Student: One arginine on this target, an actinomycete thioesterase, hydrogen-bonds to the backbone of a 73-residue minibinder. How do mutations around it and farther away affect the design?

The target is: MAAGETLQVDDGGRLIAFTYDDMMRYHGPHSPAGVAVAFKVMQRAFGELCADAPPPRRSVAVRTAFRGPGARDGFEAVLRAVTGGRYVVDRSLVRGDRGRLLEDFVFEVTIGRRAATLLLRDGFVTEEFIDLARIEGRTPEQERRLDELKAALAQQVMAADARDLFDLE

The starting binder is: MERLERYARDYLRADDYRELAAAFEADPGATEADFAERFLGYLRERGGKYADPEEYRRALRIARRLLREARRR

Folding the sequences together gives this model.
């Protein structure tokens, strides 16, 4: 495994490495873009908050405005954060000033006493993606198109350097 | 059925959804209403793991609505 393609955590003194594919095997095939975003959030946040060593697995907590099931499952696969009560969807984190494409892609990551907020940059999520994602009761044709957009976004996100994907606060 | 499966998949974490789906597939006589009842059961038993109380209440309302729709067929 290449170092840039894995996430490592320290679980009680034992290192565990995860690939994007490991996270997808847990989640299933349906929301690859959300899984990709979670991968890159952790990759960036681990580098910013815990650069010298993999973080203790149970020390990592995530609060996010993003409701996507792929991201939730990605954080669960790597961190057991849903199981451990360390994953929270908090709509107060929405950054409306960043615009409708970006307002939900807000991830506050805490490792021990350190924290960073990661904000997805412009250039990845499209209006078509957001429009389709927000439709309740999509038609089969809309579902197929959204699936195509999810796959394309996942590829784009995974190809990008994590430093280029997010603004930090 | 597609709507209901999609809602359950989206609201339950992946391992809970797989457990539900496997139980449903193991029963060849199971109906859409049976699926909806199972989904409601999971929400009631495990919904606290989702940490967003507003989203949990919305999921319950959706599941109940879909159950009512399924029973009308």
């Amino acid at each position: 495994m290449a170092a840039g393609e894995t996430l490592q955590v320290d679980d009680g003194g034992r290192l565990i490495a995860f690939t994007y594919d490991d996270m997808m095997r847990y989640h299933g095939p349906h929301s690859p873009a959300g899984v990709a975003v979670a991968f890159k959030v952790m990759q960036r946040a681990f580098g910013e908050l815990c650069a010298d060593a993999p973080p203790p697995r149970r020390s990592v907590a995530v609060r996010t405005a993003f409701r996507g099931p792929g991201a939730r499952d990605g954080f669960e696969a790597v961190l057991r954060a849903v199981t451990g009560g360390r994953y929270v969807v908090d709509r107060s984190l929405v950054r409306g000033d960043r615009g409708r494409l970006l307002e939900d892609f807000v991830f506050e990551v805490t490792i021990g006493r350190r924290a960073a907020t990661l904000l997805l940059r412009d250039g990845f999520v499209t209006e078509e993606f957001i429009d389709l994602a927000r439709i309740e009761g999509r038609t089969p044709e809309q579902e197929r198109r959204l699936d195509e957009l999810k796959a394309a976004l996942a590829q784009q996100v995974m190809a990008a350097d994590a430093r280029d994907l997010f603004d930090l606060e | 059925m597609e709507r209901l499966e999609r809602y359950a998949r989206d609201y339950l974490r992946a391992d809970d959804y797989r457990e539900l789906a496997a139980a449903f597939e193991a029963d060849p006589g199971a109906t859409e209403a049976d699926f909806a009842e199972r989904f409601l059961g999971y929400l009631r038993e495990r919904g606290g793991k989702y940490a967003d109380p507003e989203e949990y209440r919305r999921a319950l309302r959706i599941a109940r609505r879909l159950l009512r729709e399924a029973r009308r067929r």

Tutor: That arginine is the target's Arg72, which meets the backbone of binder residues Asp10 and Leu12. Every structure and binding effect here is a prediction, with no measurement behind it. Each variant is compared with the parent, the best design so far.

Student: What happens with tyrosine in place of the binder's Arg58, in helix 4?

Tutor: Predicted affinity is far lower. Arg58 only grazes the target's Glu136, yet the variant has no reliable binding pose. Losing a positive charge near that acid may matter, but so faint a contact hardly explains the drop.

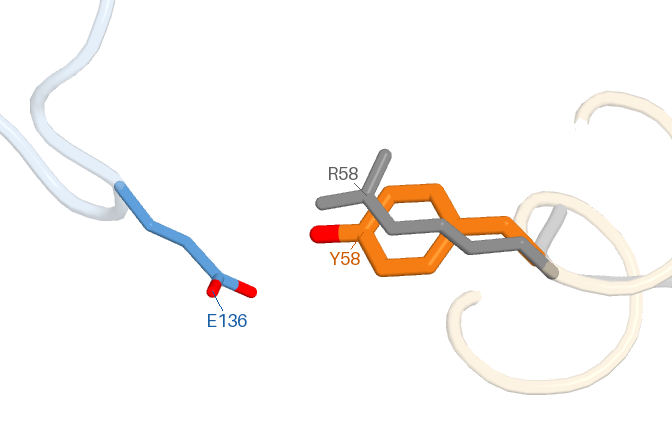
Tyrosine in place of Arg58, overlaid on the parent's pose near Glu136, with the old side chain gray, the new one orange and target residues blue. Here and below, any dashes link polar atoms that lie close in one sampled model; the text goes by what most predictions agree on, which may be fewer bonds.

Student: And leucine in place of Arg18, in helix 2?

Tutor: This is expected to be a much weaker binder. Arg18 hydrogen-bonds to the backbone of the target's Arg25 and Tyr26. Leucine's side chain cannot donate such bonds, which may be why no convincing pose emerges.

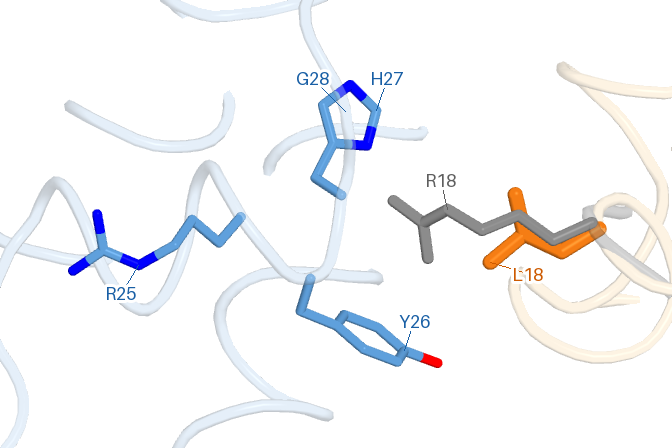
Leucine in place of Arg18, overlaid on the parent's pose beside target residues Arg25, Tyr26, His27 and Gly28.

Student: What about leucine in place of Arg13, in the loop after helix 1?

Tutor: Predicted affinity is higher, and this becomes the parent. Arginine forms a salt bridge with the target's Glu76 and a hydrogen bond to Thr83, but sits near the like-charged Arg80. Leucine instead nestles against Arg72, Glu76 and Val82. The patch seems to favor nonpolar packing, which even charged residues can offer through their carbon stems.

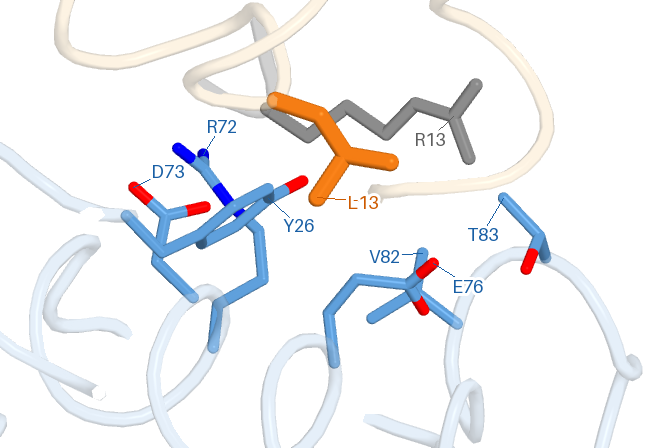
Leucine in place of Arg13, with target residues including Arg72, Glu76, Val82 and Thr83.

Student: How does phenylalanine fare in place of Tyr11, in helix 1?

Tutor: It is expected to be a stronger binder, so Phe11 joins Leu13 in the parent. Tyrosine only brushes the target's Arg72, whereas Phe11 hydrogen-bonds to it through the backbone. The binder's Asp15 also gains a salt bridge with the target's Arg80. Removing the hydroxyl may let this stretch settle differently.

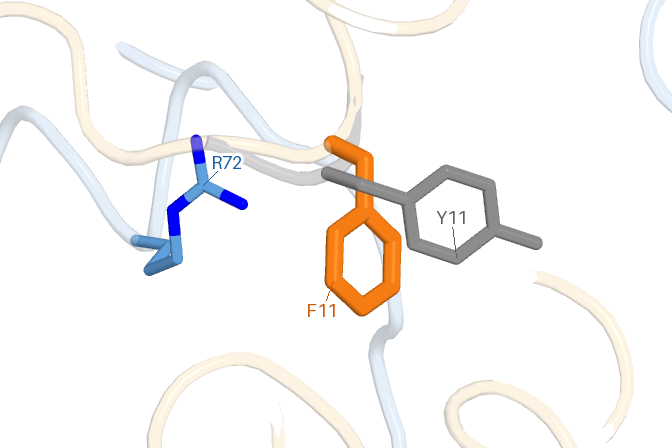
Phenylalanine in place of Tyr11, beside the target's Arg72.

Student: Suppose helix 3 has arginine in place of Lys49?

Tutor: Predicted affinity is about the same, so lysine stays. Both positive side chains just skim the target's Val82, Thr83 and Tyr87. The binder's Arg9 loses a hydrogen bond to the target's His30, at no evident cost.

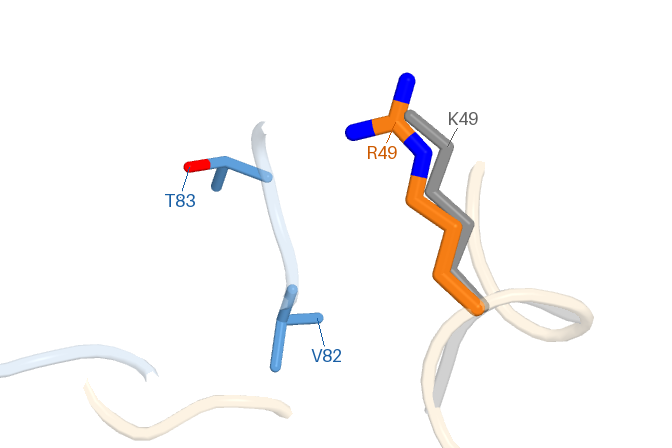
Arginine in place of Lys49, near the target's Val82 and Thr83.

Student: What does glutamate do in place of Arg57, in helix 4?

Tutor: It leaves predicted affinity essentially unchanged, and the parent stands. Neither residue keeps in touch with the target, which probably explains why reversing the charge is tolerated. The binder's Asp15 loses its bridge to Arg80, so that pairing looks dispensable.

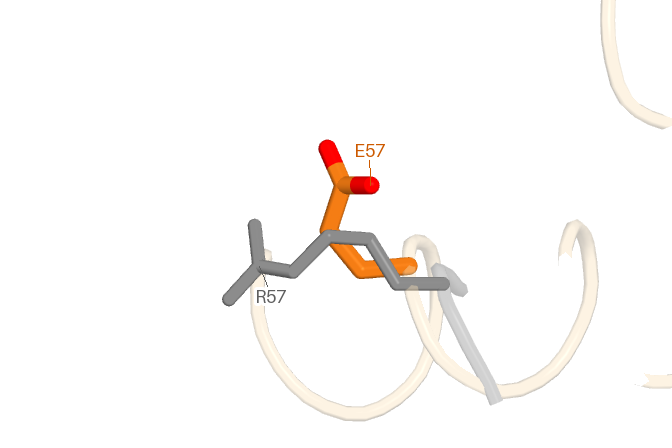
Glutamate in place of Arg57, with no target residue close enough to draw.

Student: Back in helix 1, what about serine in place of Phe11?

Tutor: Predicted affinity is much lower. Phe11 bonds to the target's Arg72 through its backbone, which serine also has, yet the variant finds no dependable pose. The large ring may support the shape of the binder here.

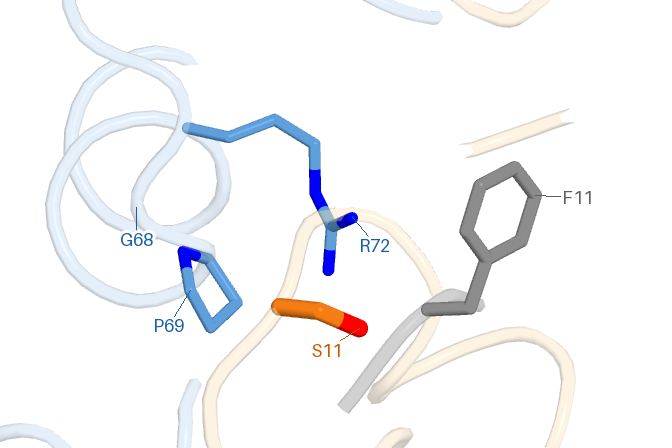
Serine in place of Phe11, overlaid on the parent's pose near target residues Gly68, Pro69 and Arg72.

Student: And valine in place of Leu13?

Tutor: A far weaker binder is expected. Valine still rests against the target's Arg72 and Val82 but loses leucine's contact with Glu76. It is nonpolar too, but shorter and branched nearer the backbone, so it probably fills the patch poorly.

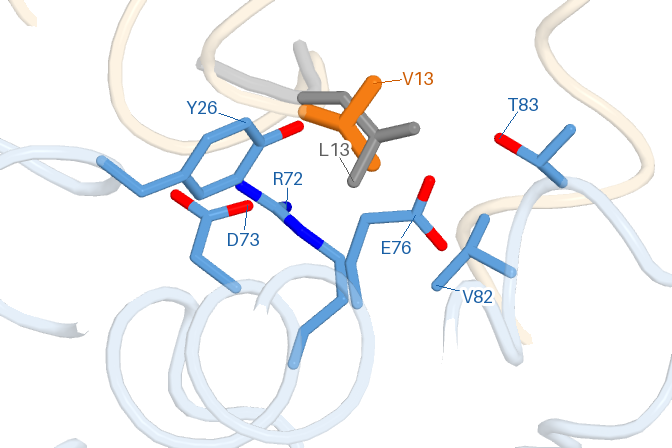
Valine in place of Leu13, with target residues including Arg72, Glu76 and Val82.

Student: What if the original arginine returns in place of Leu13?

Tutor: Predicted affinity ends up far lower. The links to the target's Glu76 and Thr83 return, along with the like charge near Arg80. Leucine's packing disappears, as do Phe11's bond to Arg72 and Asp15's bridge to Arg80. A salt bridge here apparently cannot replace a good nonpolar fit.

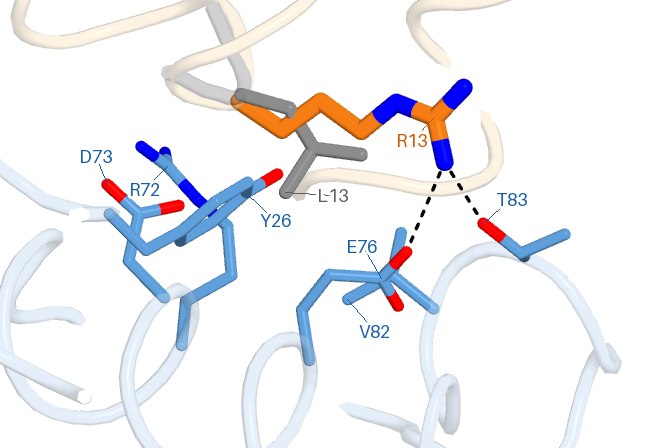
Arginine in place of Leu13, with target residues including Arg72, Glu76, Val82 and Thr83.

Student: How about methionine in place of Asp52, in the loop before helix 4?

Tutor: That variant is expected to be a much weaker binder. Aspartate pairs with the target's Arg67 and lies against Val89 and Arg91. Methionine lies along Val88, Val89 and Asp90 instead, and the binder's Glu54 loses its own bridge to Arg67. This arginine-rich area seems to need negative charge more than extra nonpolar surface.

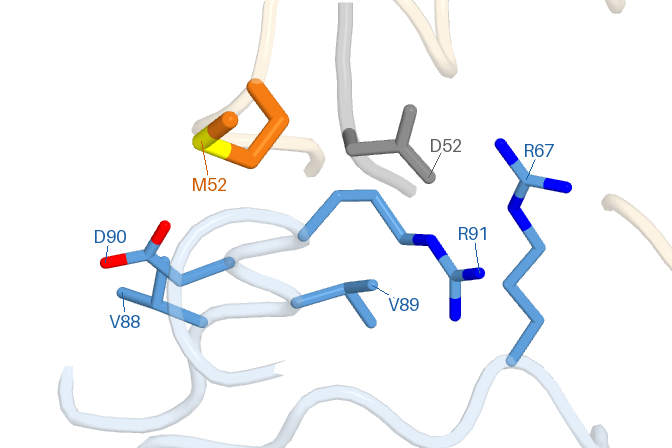
Methionine in place of Asp52, with target residues Arg67, Val88, Val89, Asp90 and Arg91.

Student: What comes of isoleucine in place of Phe11?

Tutor: Predicted affinity is lower. The backbone bond to the target's Arg72 survives, though the binder's Asp52 and Asp15 lose touch with Arg91 and Arg80, respectively. Isoleucine's nonpolar bulk may partly stand in for the ring, which would fit a milder drop than serine's.

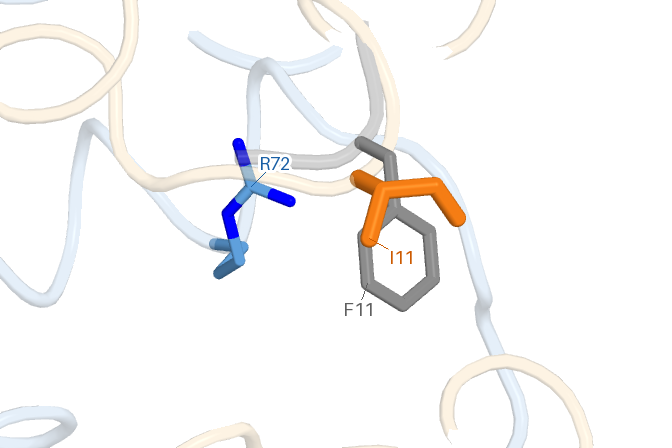
Isoleucine in place of Phe11, beside the target's Arg72.

Student: And tyrosine in place of Phe24, in helix 2?

Tutor: This one is expected to be a stronger binder and becomes the parent. Neither ring makes lasting contact with the target. Elsewhere, the binder's Arg6 settles against Glu143, Tyr7 hydrogen-bonds to Glu136, and Asp15 to Tyr26. Meanwhile Phe11's bond to Arg72 goes, as do the bridges from Asp15 to Arg80 and Glu55 to Arg67. The benefit is presumably indirect, and the contacts do not reveal its cause.

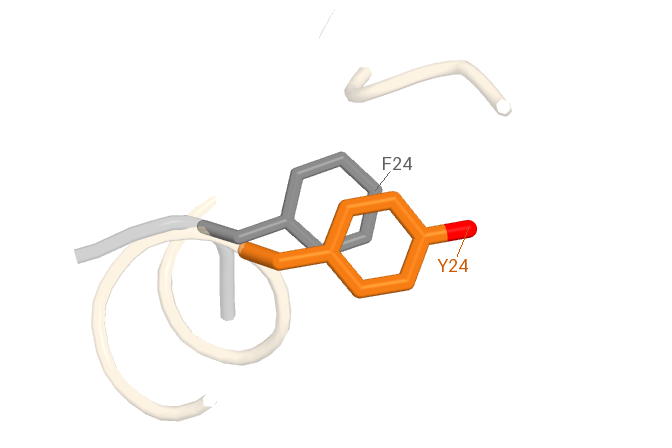
Tyrosine in place of Phe24, with no target residue near enough to show.

Student: What about glutamate in place of Arg65, in helix 4?

Tutor: Predicted affinity hardly moves, so the parent is kept. Neither side chain steadily engages the target. The binder's Tyr7 loses its bond to Glu136 and Ala14 its contact with His27, without apparent penalty.

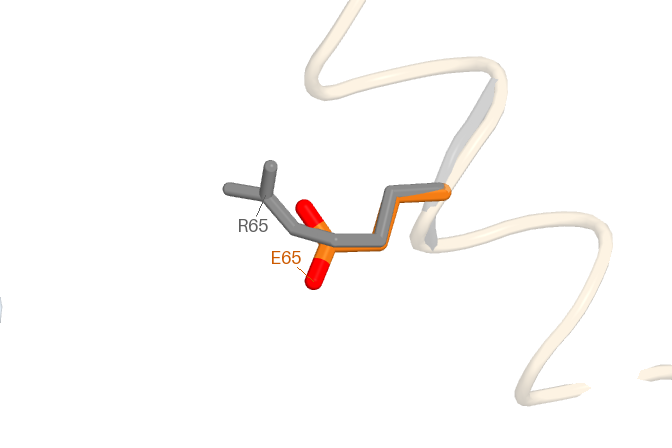
Glutamate in place of Arg65, with no target residue within drawing range.

Student: How does asparagine fare in place of Leu13?

Tutor: It gives a far lower predicted affinity. Leucine's close packing gives way to glancing contacts with the target's Tyr26, Arg72, Asp73 and Val82. The binder's Tyr50 also leaves Val82, and Asp15 sits near the like-charged Glu76. Asparagine is roughly leucine's size, so its polarity is the likely problem.

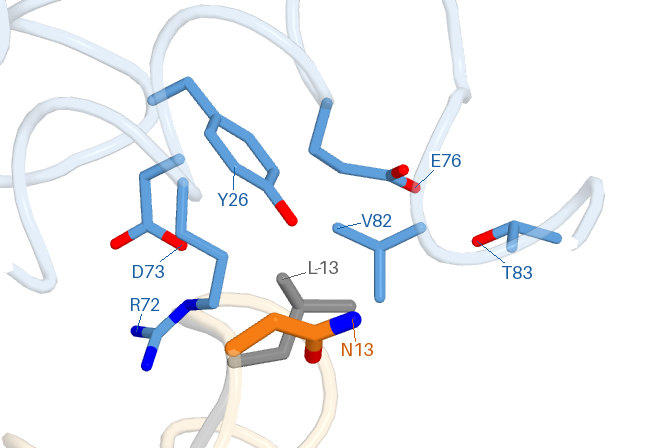
Asparagine in place of Leu13, with target residues including Tyr26, Arg72, Asp73 and Val82.

Student: Suppose helix 4 carries tyrosine in place of Glu55?

Tutor: It is expected to be neither a stronger nor a weaker binder, and glutamate stays. Both residues lean on the target's Arg67, while a few contacts shift elsewhere. Glu55 has no salt bridge in this parent, so its charge may contribute little.

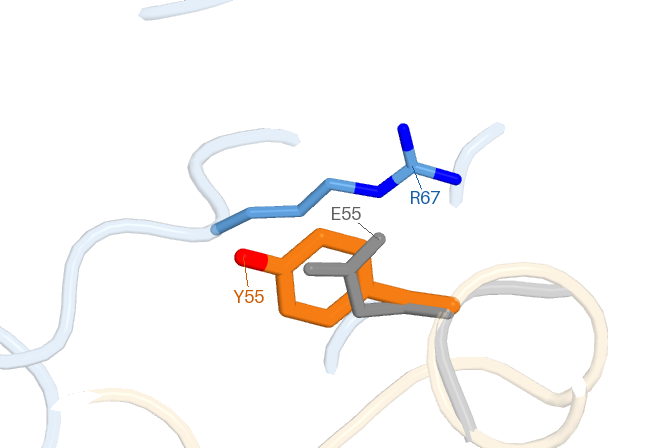
Tyrosine in place of Glu55, beside the target's Arg67.

Student: And alanine in place of Leu13?

Tutor: Predicted affinity is much lower, with no trustworthy pose. A methyl group probably cannot span the target's Arg72, Glu76 and Val82 as leucine does.

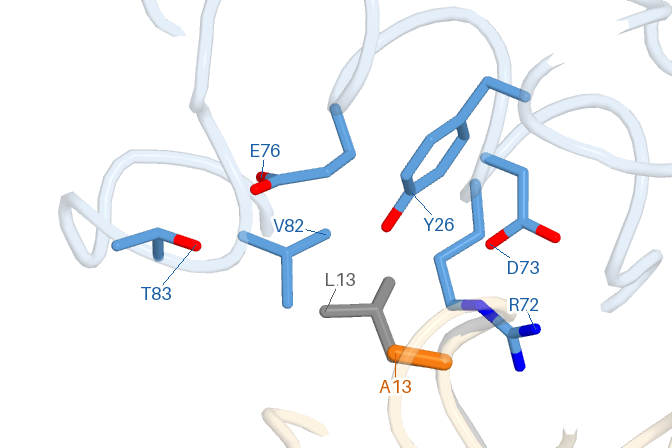
Alanine in place of Leu13, overlaid on the parent's pose near target residues including Arg72, Glu76 and Val82.

Student: What happens with aspartate in place of Arg58?

Tutor: A weaker binder is expected. In this parent, Arg58 forms a salt bridge with the target's Glu136, while aspartate holds no stable contact. The binder's Arg6 also lets go of Glu143, and Tyr7 loses its bond to Glu136. Together with the earlier tyrosine mutation, this suggests a preference for positive charge here.

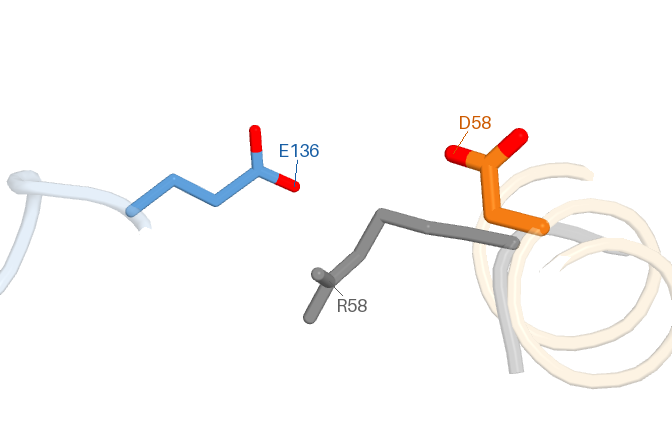
Aspartate in place of Arg58, near the target's Glu136.

Student: How about leucine in place of Arg9, in helix 1?

Tutor: Predicted affinity is far lower. Arginine both lies against the target's His30 and hydrogen-bonds to it, whereas leucine keeps only the packing. Among other shifts, the binder's Ala14 loses its backbone bond to Asp73. The bond to His30 also vanishes harmlessly in the Lys49 variant, so its loss alone is unlikely to explain this.

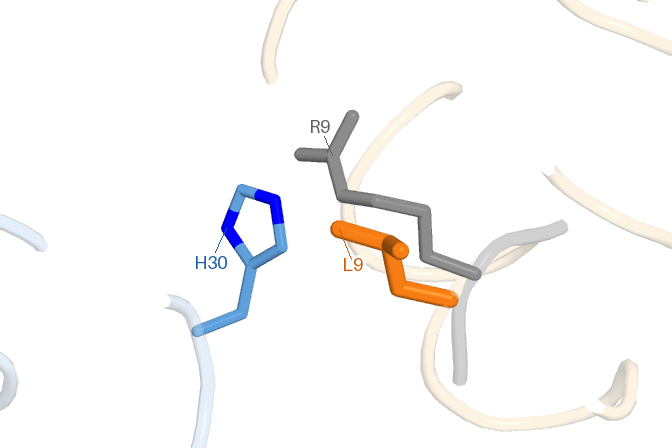
Leucine in place of Arg9, beside the target's His30.

Student: Which design is best overall?

Tutor: The one carrying Phe11, Leu13 and Tyr24. Its predicted affinity is far higher than the starting binder's, and its interface is modelled with confidence.

Its sequence is: MERLERYARDFLLADDYRELAAAYEADPGATEADFAERFLGYLRERGGKYADPEEYRRALRIARRLLREARRR

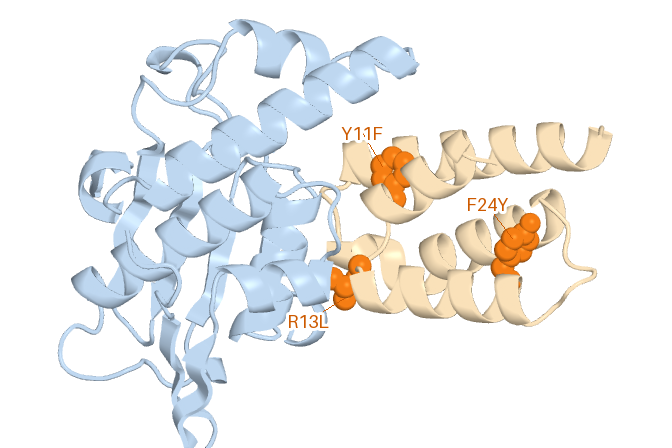
The whole final complex, with the target pale blue, the binder pale orange and side chains that differ from the start as orange spheres.

Student: So what does this target want from a binder?

Tutor: The predictions favor leucine at binder position 13, against the target's Arg72, Glu76 and Val82, with the nearby binder backbone bonding to Arg72 and Asp73. They prefer phenylalanine at 11 and tyrosine at 24, probably for indirect reasons.

Around that center, they favor binder arginines at 18 for the backbone of the target's Arg25 and Tyr26, at 9 for His30, and at 58 for Glu136, plus aspartate at 52 for Arg67. Positions 49, 55, 57 and 65 tolerate the mutations tried.

The changes predicted to hurt are smaller, polar or charged side chains at 13, loss of the ring at 11, and nonpolar replacements for the binder's Arg9, Arg18 or Asp52, along with tyrosine or aspartate at 58.